# Designing a nanobody against a bacterial cupin domain protein

Target, a cupin domain protein from bacteria: MGAAATRPYLVRHLRDAAVVACPCGVSHRIFTRADTPVANLHVTEITDSRKHFHRKSSEYYYILEGSGHMELGDDVIPVEPGTAVIIPPGTAHRAYGNLKALIVVIPAAEHGDEYFADAGQGPAQTR

Starting nanobody, numbered sequentially along its chain: QVQLQESGGGLVQAGGSLRLSCAASGNILSLHTNGWYRQAPGKEREFVAAINRIGDTAYADSVKGRFTISRDNAKNTVYLQMNSLKPEDTAVYYCASGLRSYWGQGTQVTVSS

The predicted pose of the binder on its target:
Amino acid sequence: MGAAATRPYLVRHLRDAAVVACPCGVSHRIFTRADTPVANLHVTEITDSRKHFHRKSSEYYYILEGSGHMELGDDVIPVEPGTAVIIPPGTAHRAYGNLKALIVVIPAAEHGDEYFADAGQGPAQTR
Amino acid sequence: QVQLQESGGGLVQAGGSLRLSCAASGNILSLHTNGWYRQAPGKEREFVAAINRIGDTAYADSVKGRFTISRDNAKNTVYLQMNSLKPEDTAVYYCASGLRSYWGQGTQVTVSS
Repeated sequence: MGAAATRPYLVRHLRDAAVVACPCGVSHRIFTRADTPVANLHVTEITDSRKHFHRKSSEYYYILEGSGHMELGDDVIPVEPGTAVIIPPGTAHRAYGNLKALIVVIPAAEHGDEYFADAGQGPAQTR
Repeated sequence: QVQLQESGGGLVQAGGSLRLSCAASGNILSLHTNGWYRQAPGKEREFVAAINRIGDTAYADSVKGRFTISRDNAKNTVYLQMNSLKPEDTAVYYCASGLRSYWGQGTQVTVSS
């Protein structure tokens, strides 16, 4: 046994993040509910995503690279590196283009807390 | 200067197999998440497979069960084993490292029906 058994913090480099294929492209899941209920922290490469909303969590997007658009409710805005967006529960949203985004989900995403805006009932797969 | 070079593409009949290789000129592949992407004529480049530094993998749904990504750190090389190939797999395949920070020039894969 090497270092101390527990510490009051977690450190994970993006290169070691779990990789998840999603309809939007690929997500690098740095911290998830498995680590803490406080928040998810992801870096996601986005070409397109299906418009959706959450009932419980807010999302923060920070655009790291590329360019594209976000649908936010009925609005469409262009996004570029440095653009930040806060999306409360209930607001349908979609990102598309050629984007790399930091995404924080608060509180950490619960399984099934994703609903498609153009579908009937029932939750979508987790992002 | 870091360069990625793909090889192993070619023409193959449907149902066949190919193994793509991605060699780096530097020790970059062991330090980053590595991936394969592909682009068919008239389509956007799409994600195929990724492997992170600790060996976790992810695959696009269209290739799960048929394609396997792997890495040999001693050879500084990432592989894509492609089995049960379909005409729909025809594309230029690109190797990427560092969340698409470094790209190869691509290798053509053509699957005849």

All structures and binding effects here are a model's predictions, plausible perhaps, but never measured.

## The CDR2 and CDR3 loops

What does Y59I, in CDR2, do to the starting design?

It makes the nanobody less likely to bind, by the model. Neither version can be placed reliably on the target, so there are no contacts to explain the difference. The starting design remains the current lead.

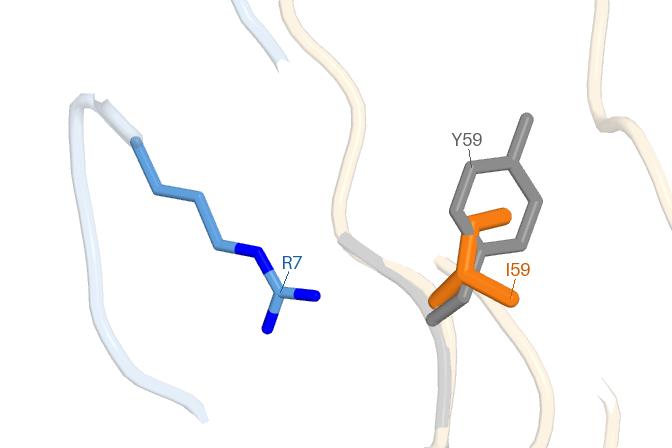
Y59I near target R7, with the old binder laid onto the new pose; in close-ups, old side chains are gray, new ones orange and target residues blue. In every panel, a dashed line is a polar contact in that particular model; some don't hold up in repeat predictions, and the text doesn't count them.

What happens when D56E in CDR2 is combined with L99V and S101K in CDR3?

The result is a large predicted gain, and all three mutations enter the current lead. The nanobody now has a definite position on the target. Its V99 nestles against target L14, H28, E45 and K100, with a backbone hydrogen bond to that lysine. Binder E56 grazes target A18 and V19, while K101 makes no lasting contact. Valine has the richest contacts, but this round cannot divide the credit.

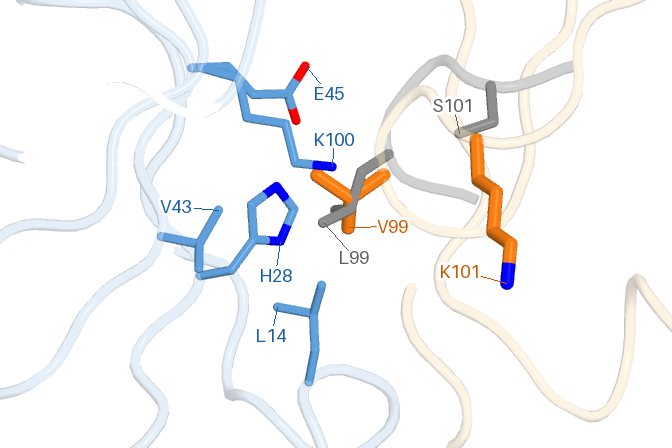
L99V and S101K, with target L14, H28, V43, E45 and K100.

How does N52F, in CDR2, fare?

The variant is predicted to bind far more weakly. Binder N52 hydrogen-bonds to the backbone of target A17 and rests against V19; with phenylalanine, the model cannot settle on a complex. The ring cannot make that hydrogen bond and is probably too bulky so close to the target's main chain.

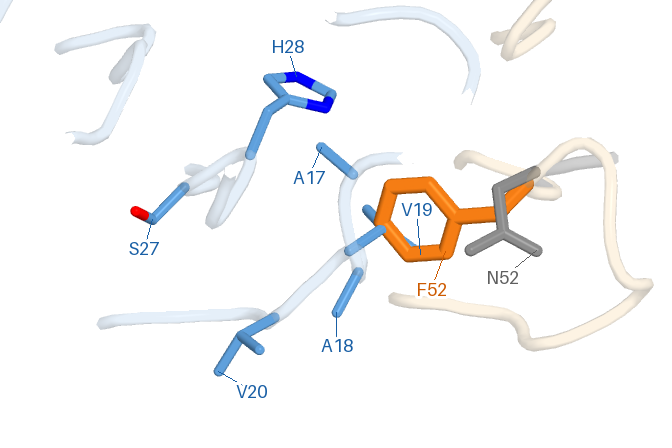
N52F laid onto the earlier design's pose, with target A17 to V20, S27 and H28.

## Around the target's R15 and E45

Does L31I, in CDR1, make a difference?

Predicted binding is essentially unchanged, and the current lead keeps leucine. Both side chains only brush target R15, so the branching of this peripheral residue seems to matter little.

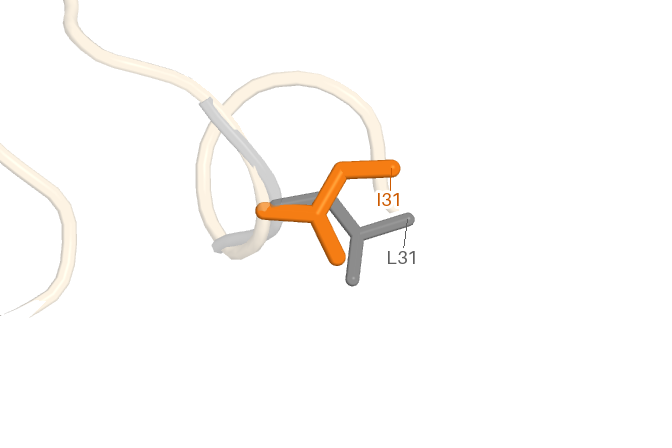
L31I, with no target residue near enough to be drawn.

And H32E, one position along?

The modelled interface improves, and E32 joins the current lead. Histidine only skims target R15, whereas glutamate lies against it and forms a salt bridge. Pairing a negative carboxylate with the positive arginine is the likely source of the gain.

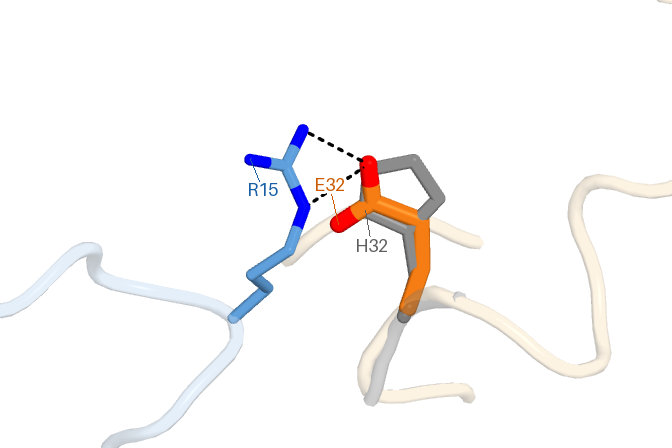
H32E beside target R15.

What comes of R100K in CDR3?

It brings a predicted loss. Binder R100 forms a salt bridge with target E45, presses against E45 and K100, and hydrogen-bonds to target N98. Lysine keeps the interactions with E45 but loses the others. A close approach between the positive charges of binder R53 and target R15 also disappears, without rescuing the variant. Arginine's broad tip apparently reaches more partners than lysine's single amine can.

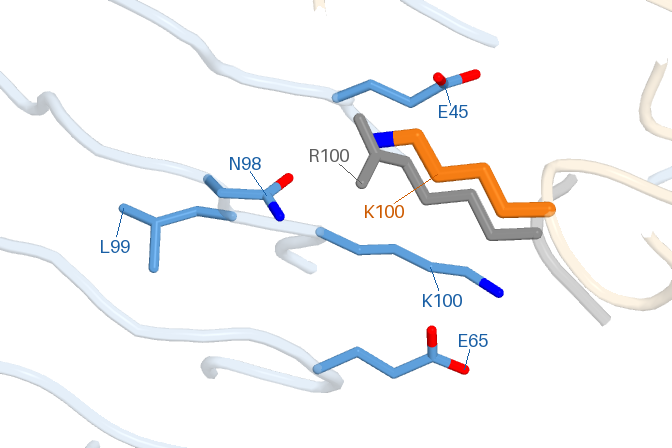
Binder R100K, with target E45, E65, N98, L99 and K100.

How do E32W and T33Y in CDR1 work together with V99Q in CDR3?

The nanobody becomes much less likely to bind, by the model, and has no dependable placement. Tryptophan removes the charge that pairs with target R15. Tyrosine adds bulk where threonine lightly meets target L14, R15 and H28, and glutamine puts a longer, polar group in valine's niche. Any of these could be responsible.

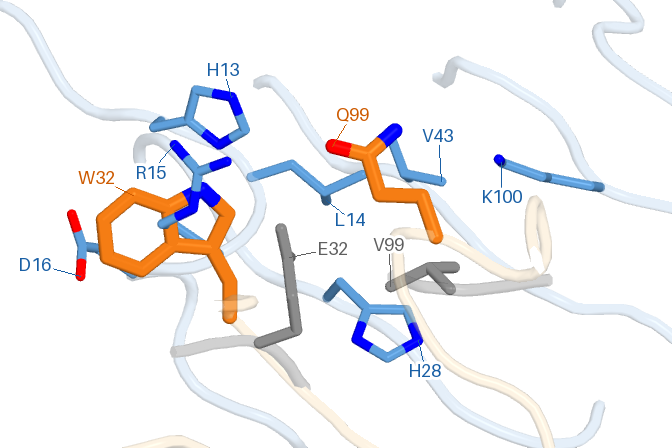
V99Q and E32W laid onto the earlier design's pose, with target H13 to D16, H28, V43 and K100.

## The margins of the interface

What is the effect of Y59V in CDR2?

The model sees no real change in binding, and tyrosine stays. Either residue makes only glancing contact with target A21, so the ring appears to add little here. The earlier loss with isoleucine arose in a design with no reliable placement and says little about this interface.

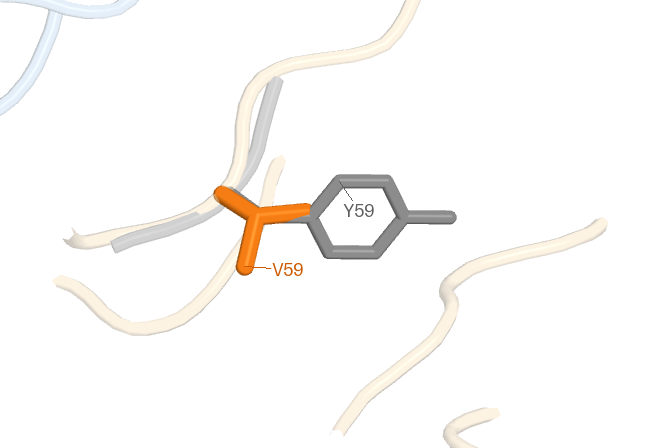
Y59V, with no target residue close enough to show.

What if CDR3 takes G98N?

The modelled interface deteriorates sharply. Glycine has no persistent contact, and asparagine just reaches target K100. Elsewhere, binder R45 gains a backbone hydrogen bond to target T47 and binder R100 bonds to the backbone of target L99, while E32 no longer lies snugly against target R15. These contacts do not readily explain so large a loss. Glycine may allow a loop shape that asparagine disturbs.

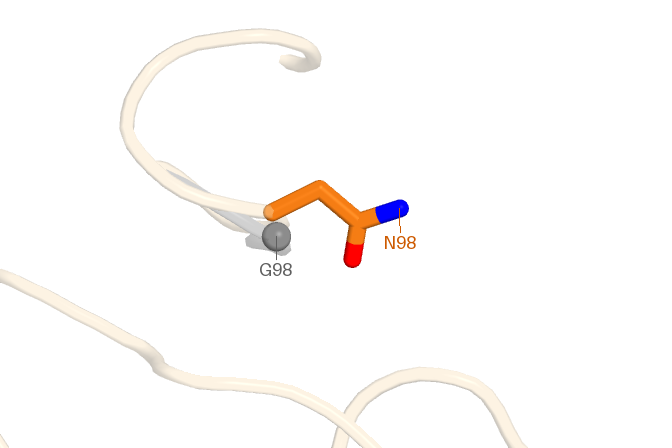
Binder G98N, with no target residue within drawing range.

Where does E32Y, in CDR1, leave the design?

It is predicted to bind more weakly. Tyrosine still lies against target R15, but the salt bridge is gone. Since glutamate also outperforms histidine, the negative charge seems to matter more than contact alone.

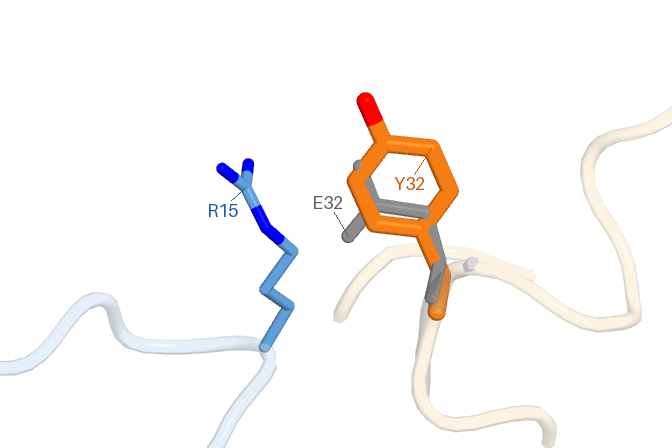
E32Y next to target R15.

## Along the target's D16 to A21

What do N52I, R53Y and E56W do to CDR2?

Together they cause a large predicted loss, and the model finds no convincing complex. In the current lead, N52 bonds to the backbone of target A17, R53 forms a salt bridge with target D16 despite lying near the positive R15, and E56 rests on target A18. The replacements give up both polar links and add bulk, though their separate effects are unknown.

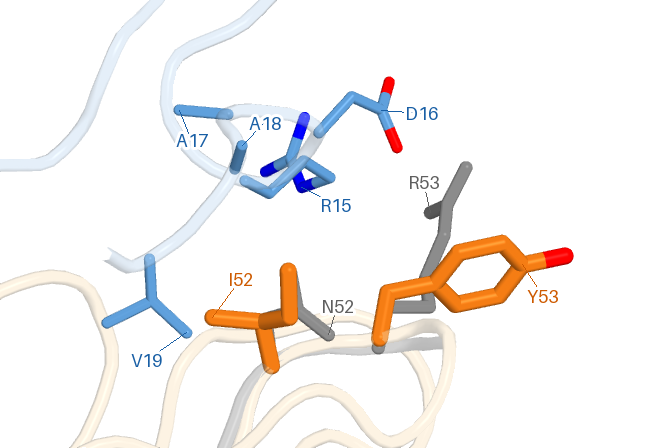
R53Y and N52I laid onto the earlier design's pose, with target R15 to V19.

How does the interface respond to A58L in CDR2?

It deteriorates greatly in the model. Binder A58 fits against target V19, V20 and A21. Leucine keeps those contacts and reaches target V26, but binder V99 loses its close fit with target K100. The larger side chain may shift the nanobody enough to disturb CDR3.

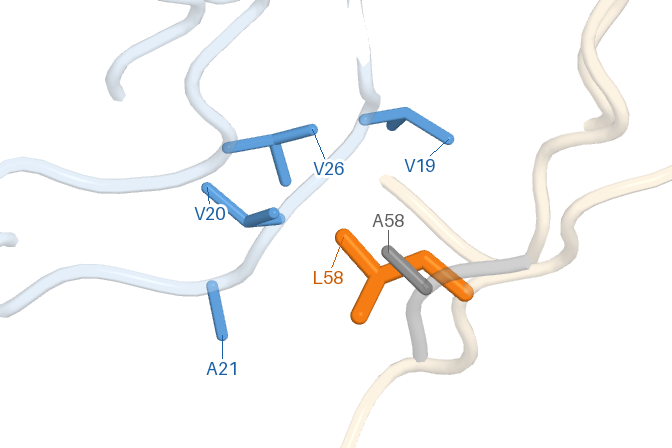
A58L against target V19, V20, A21 and V26.

And to A58S?

This variant is predicted to bind much more weakly. Serine stays against target V19 and A21 and adds a hydrogen bond to the A21 backbone, but loses V20. That bond may not repay the cost of taking a hydroxyl out of water. Taken with leucine, this suggests that the position needs to be both small and nonpolar.

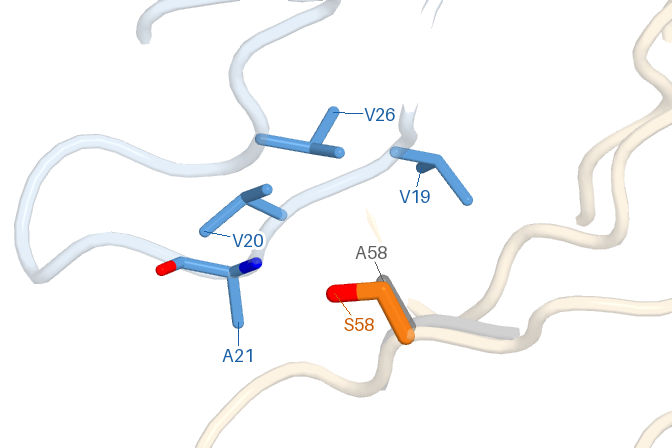
A58S with target V19, V20, A21 and V26.

What follows from T33Q, N52W and V99N, one in each loop?

By the model, binding becomes far less likely, and no trustworthy arrangement emerges. Glutamine lengthens a side chain that skims target L14, R15 and H28. Tryptophan replaces the amide that bonds to target A17, and asparagine brings polarity beside target L14. The result with N52F makes tryptophan a suspect, but this round does not isolate it.

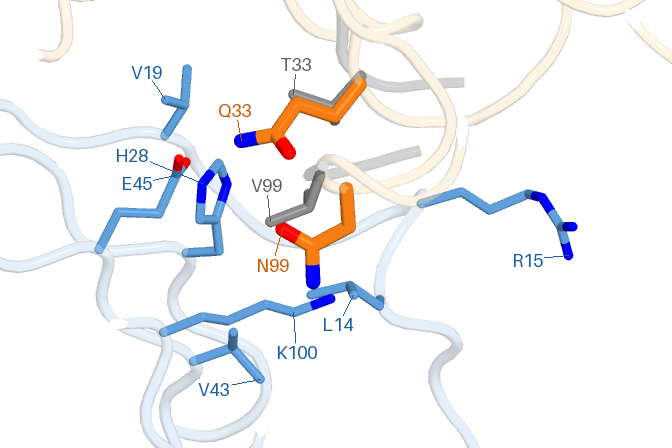
V99N and T33Q laid onto the earlier design's pose, with target L14, R15, V19, H28, V43, E45 and K100.

What about N52I and E56W with R53H?

The predicted loss is severe, and the nanobody's position is uncertain. Histidine is shorter than arginine and mostly uncharged, a poor substitute in the salt bridge with target D16. But the same two companion mutations also fare badly with tyrosine at 53, so they may be enough to cause the loss.

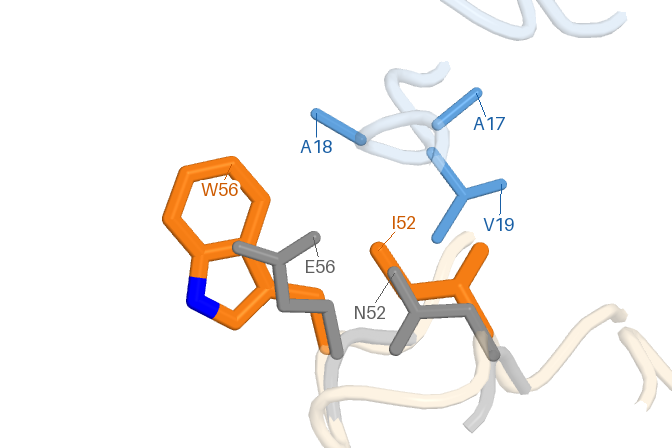
E56W and N52I laid onto the earlier design's pose, with target A17, A18 and V19.

How do A50Y, N52F and R53F perform in CDR2?

The modelled interface deteriorates drastically, leaving no well-defined complex. Tyrosine replaces an alanine that only grazes target V19, while the phenylalanines remove the groups that bond to target A17 and D16. N52F alone already causes a large loss, so little can be concluded about the other two.

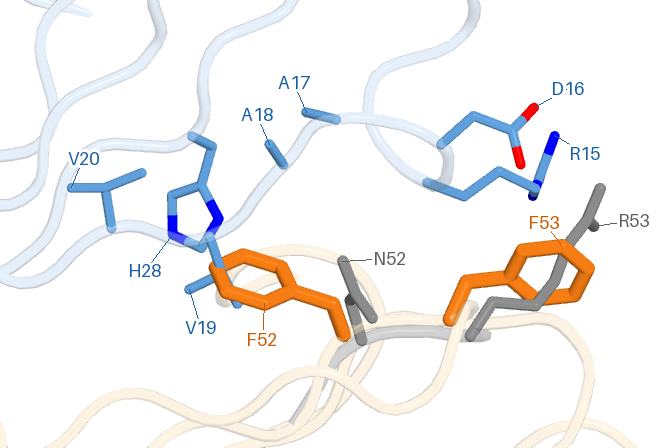
N52F and R53F laid onto the earlier design's pose, with target R15 to V20 and H28.

## Contacts across the three loops

What does V99T change in CDR3?

It produces a large predicted loss. Threonine keeps valine's contacts with target L14 and H28 but loses E45 and K100, including the backbone hydrogen bond. Binder E32 and R53 also ease away from target R15, while binder R45 gains a backbone hydrogen bond to target T47. Because the two side chains have nearly the same shape, the likely problem is a hydroxyl where a nonpolar methyl belongs.

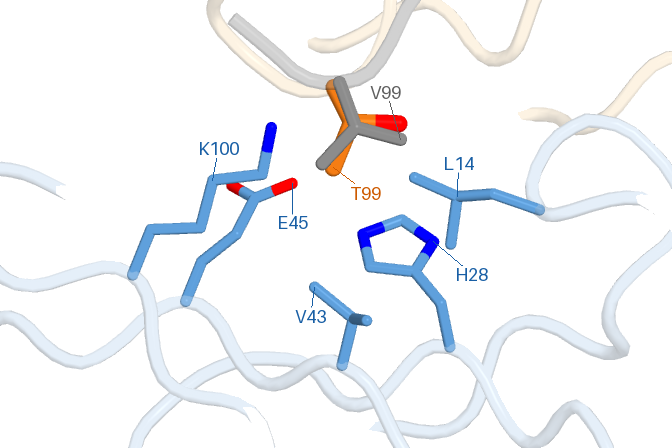
Binder V99T, with target L14, H28, V43, E45 and K100.

How does reversing a charge with E56K turn out?

The nanobody is less likely to bind, by the model. Glutamate rests against target A18, whereas lysine loses that contact and only brushes V19. Binder R53 also moves away from target R15. No salt bridge is lost at position 56, so a poorer fit of CDR2 is a more direct explanation than charge, though a tentative one.

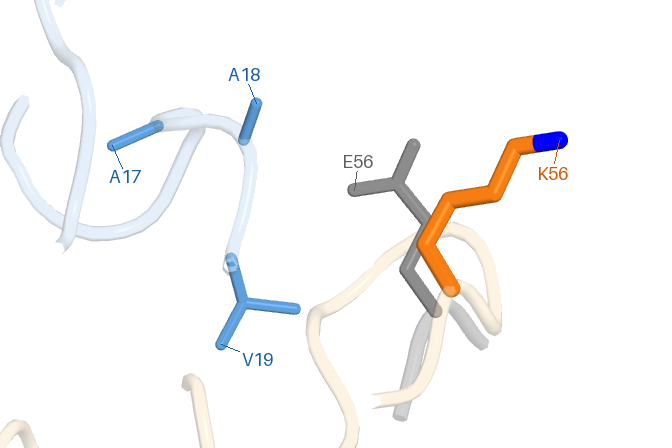
E56K near target A17, A18 and V19.

What happens with L31E and E32P in CDR1 plus R100G in CDR3?

This combination is predicted to bind far more weakly, and the model cannot place it with confidence. Proline removes the salt bridge to target R15 and constrains the backbone, while glycine gives up arginine's contacts with target E45, N98 and K100. Glutamate at 31, where leucine only grazes R15, evidently does not compensate. The share of each mutation is unknown.

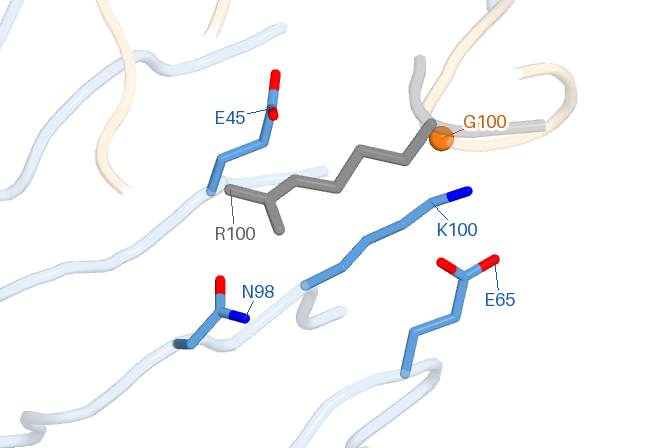
Binder R100G laid onto the earlier design's pose, with target E45, E65, N98 and K100.

## What this target wants from a binder

The best design overall carries H32E, D56E, L99V and S101K. It has a confidently modelled interface and is predicted to bind far more tightly than the starting nanobody.

Its sequence: QVQLQESGGGLVQAGGSLRLSCAASGNILSLETNGWYRQAPGKEREFVAAINRIGETAYADSVKGRFTISRDNAKNTVYLQMNSLKPEDTAVYYCASGVRKYWGQGTQVTVSS

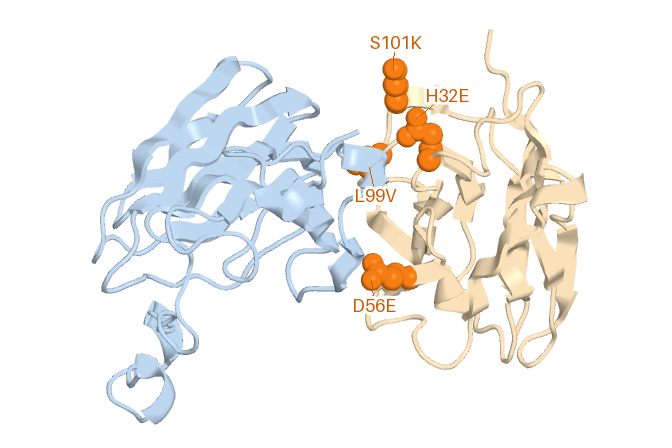
The whole final complex, with the target pale blue, the binder pale orange and side chains that differ from the start as orange spheres.

In CDR3, the predictions favor a compact, nonpolar valine at binder position 99, against target L14, H28, E45 and K100. They prefer glycine before it and arginine after it, the latter pairing with target E45 and reaching N98. In CDR1, they favor glutamate at 32, opposite target R15.

In CDR2, they favor asparagine at 52 for the backbone of target A17, glutamate at 56 against A18, and a small, nonpolar alanine at 58 against V19 to A21. Binder R53 pairs with target D16, although it is never changed alone. The framework also contributes, untested by mutation: binder Y37 hydrogen-bonds to target E45, E44 rests against target N98, and F47 covers target G25 and V26.

Binder positions 31 and 59 tolerate isoleucine and valine respectively in this interface. The predictions argue against bulk at 52 or 58, a hydroxyl at 58 or 99, asparagine at 98, lysine at 56 or 100, and giving up the negative charge at 32.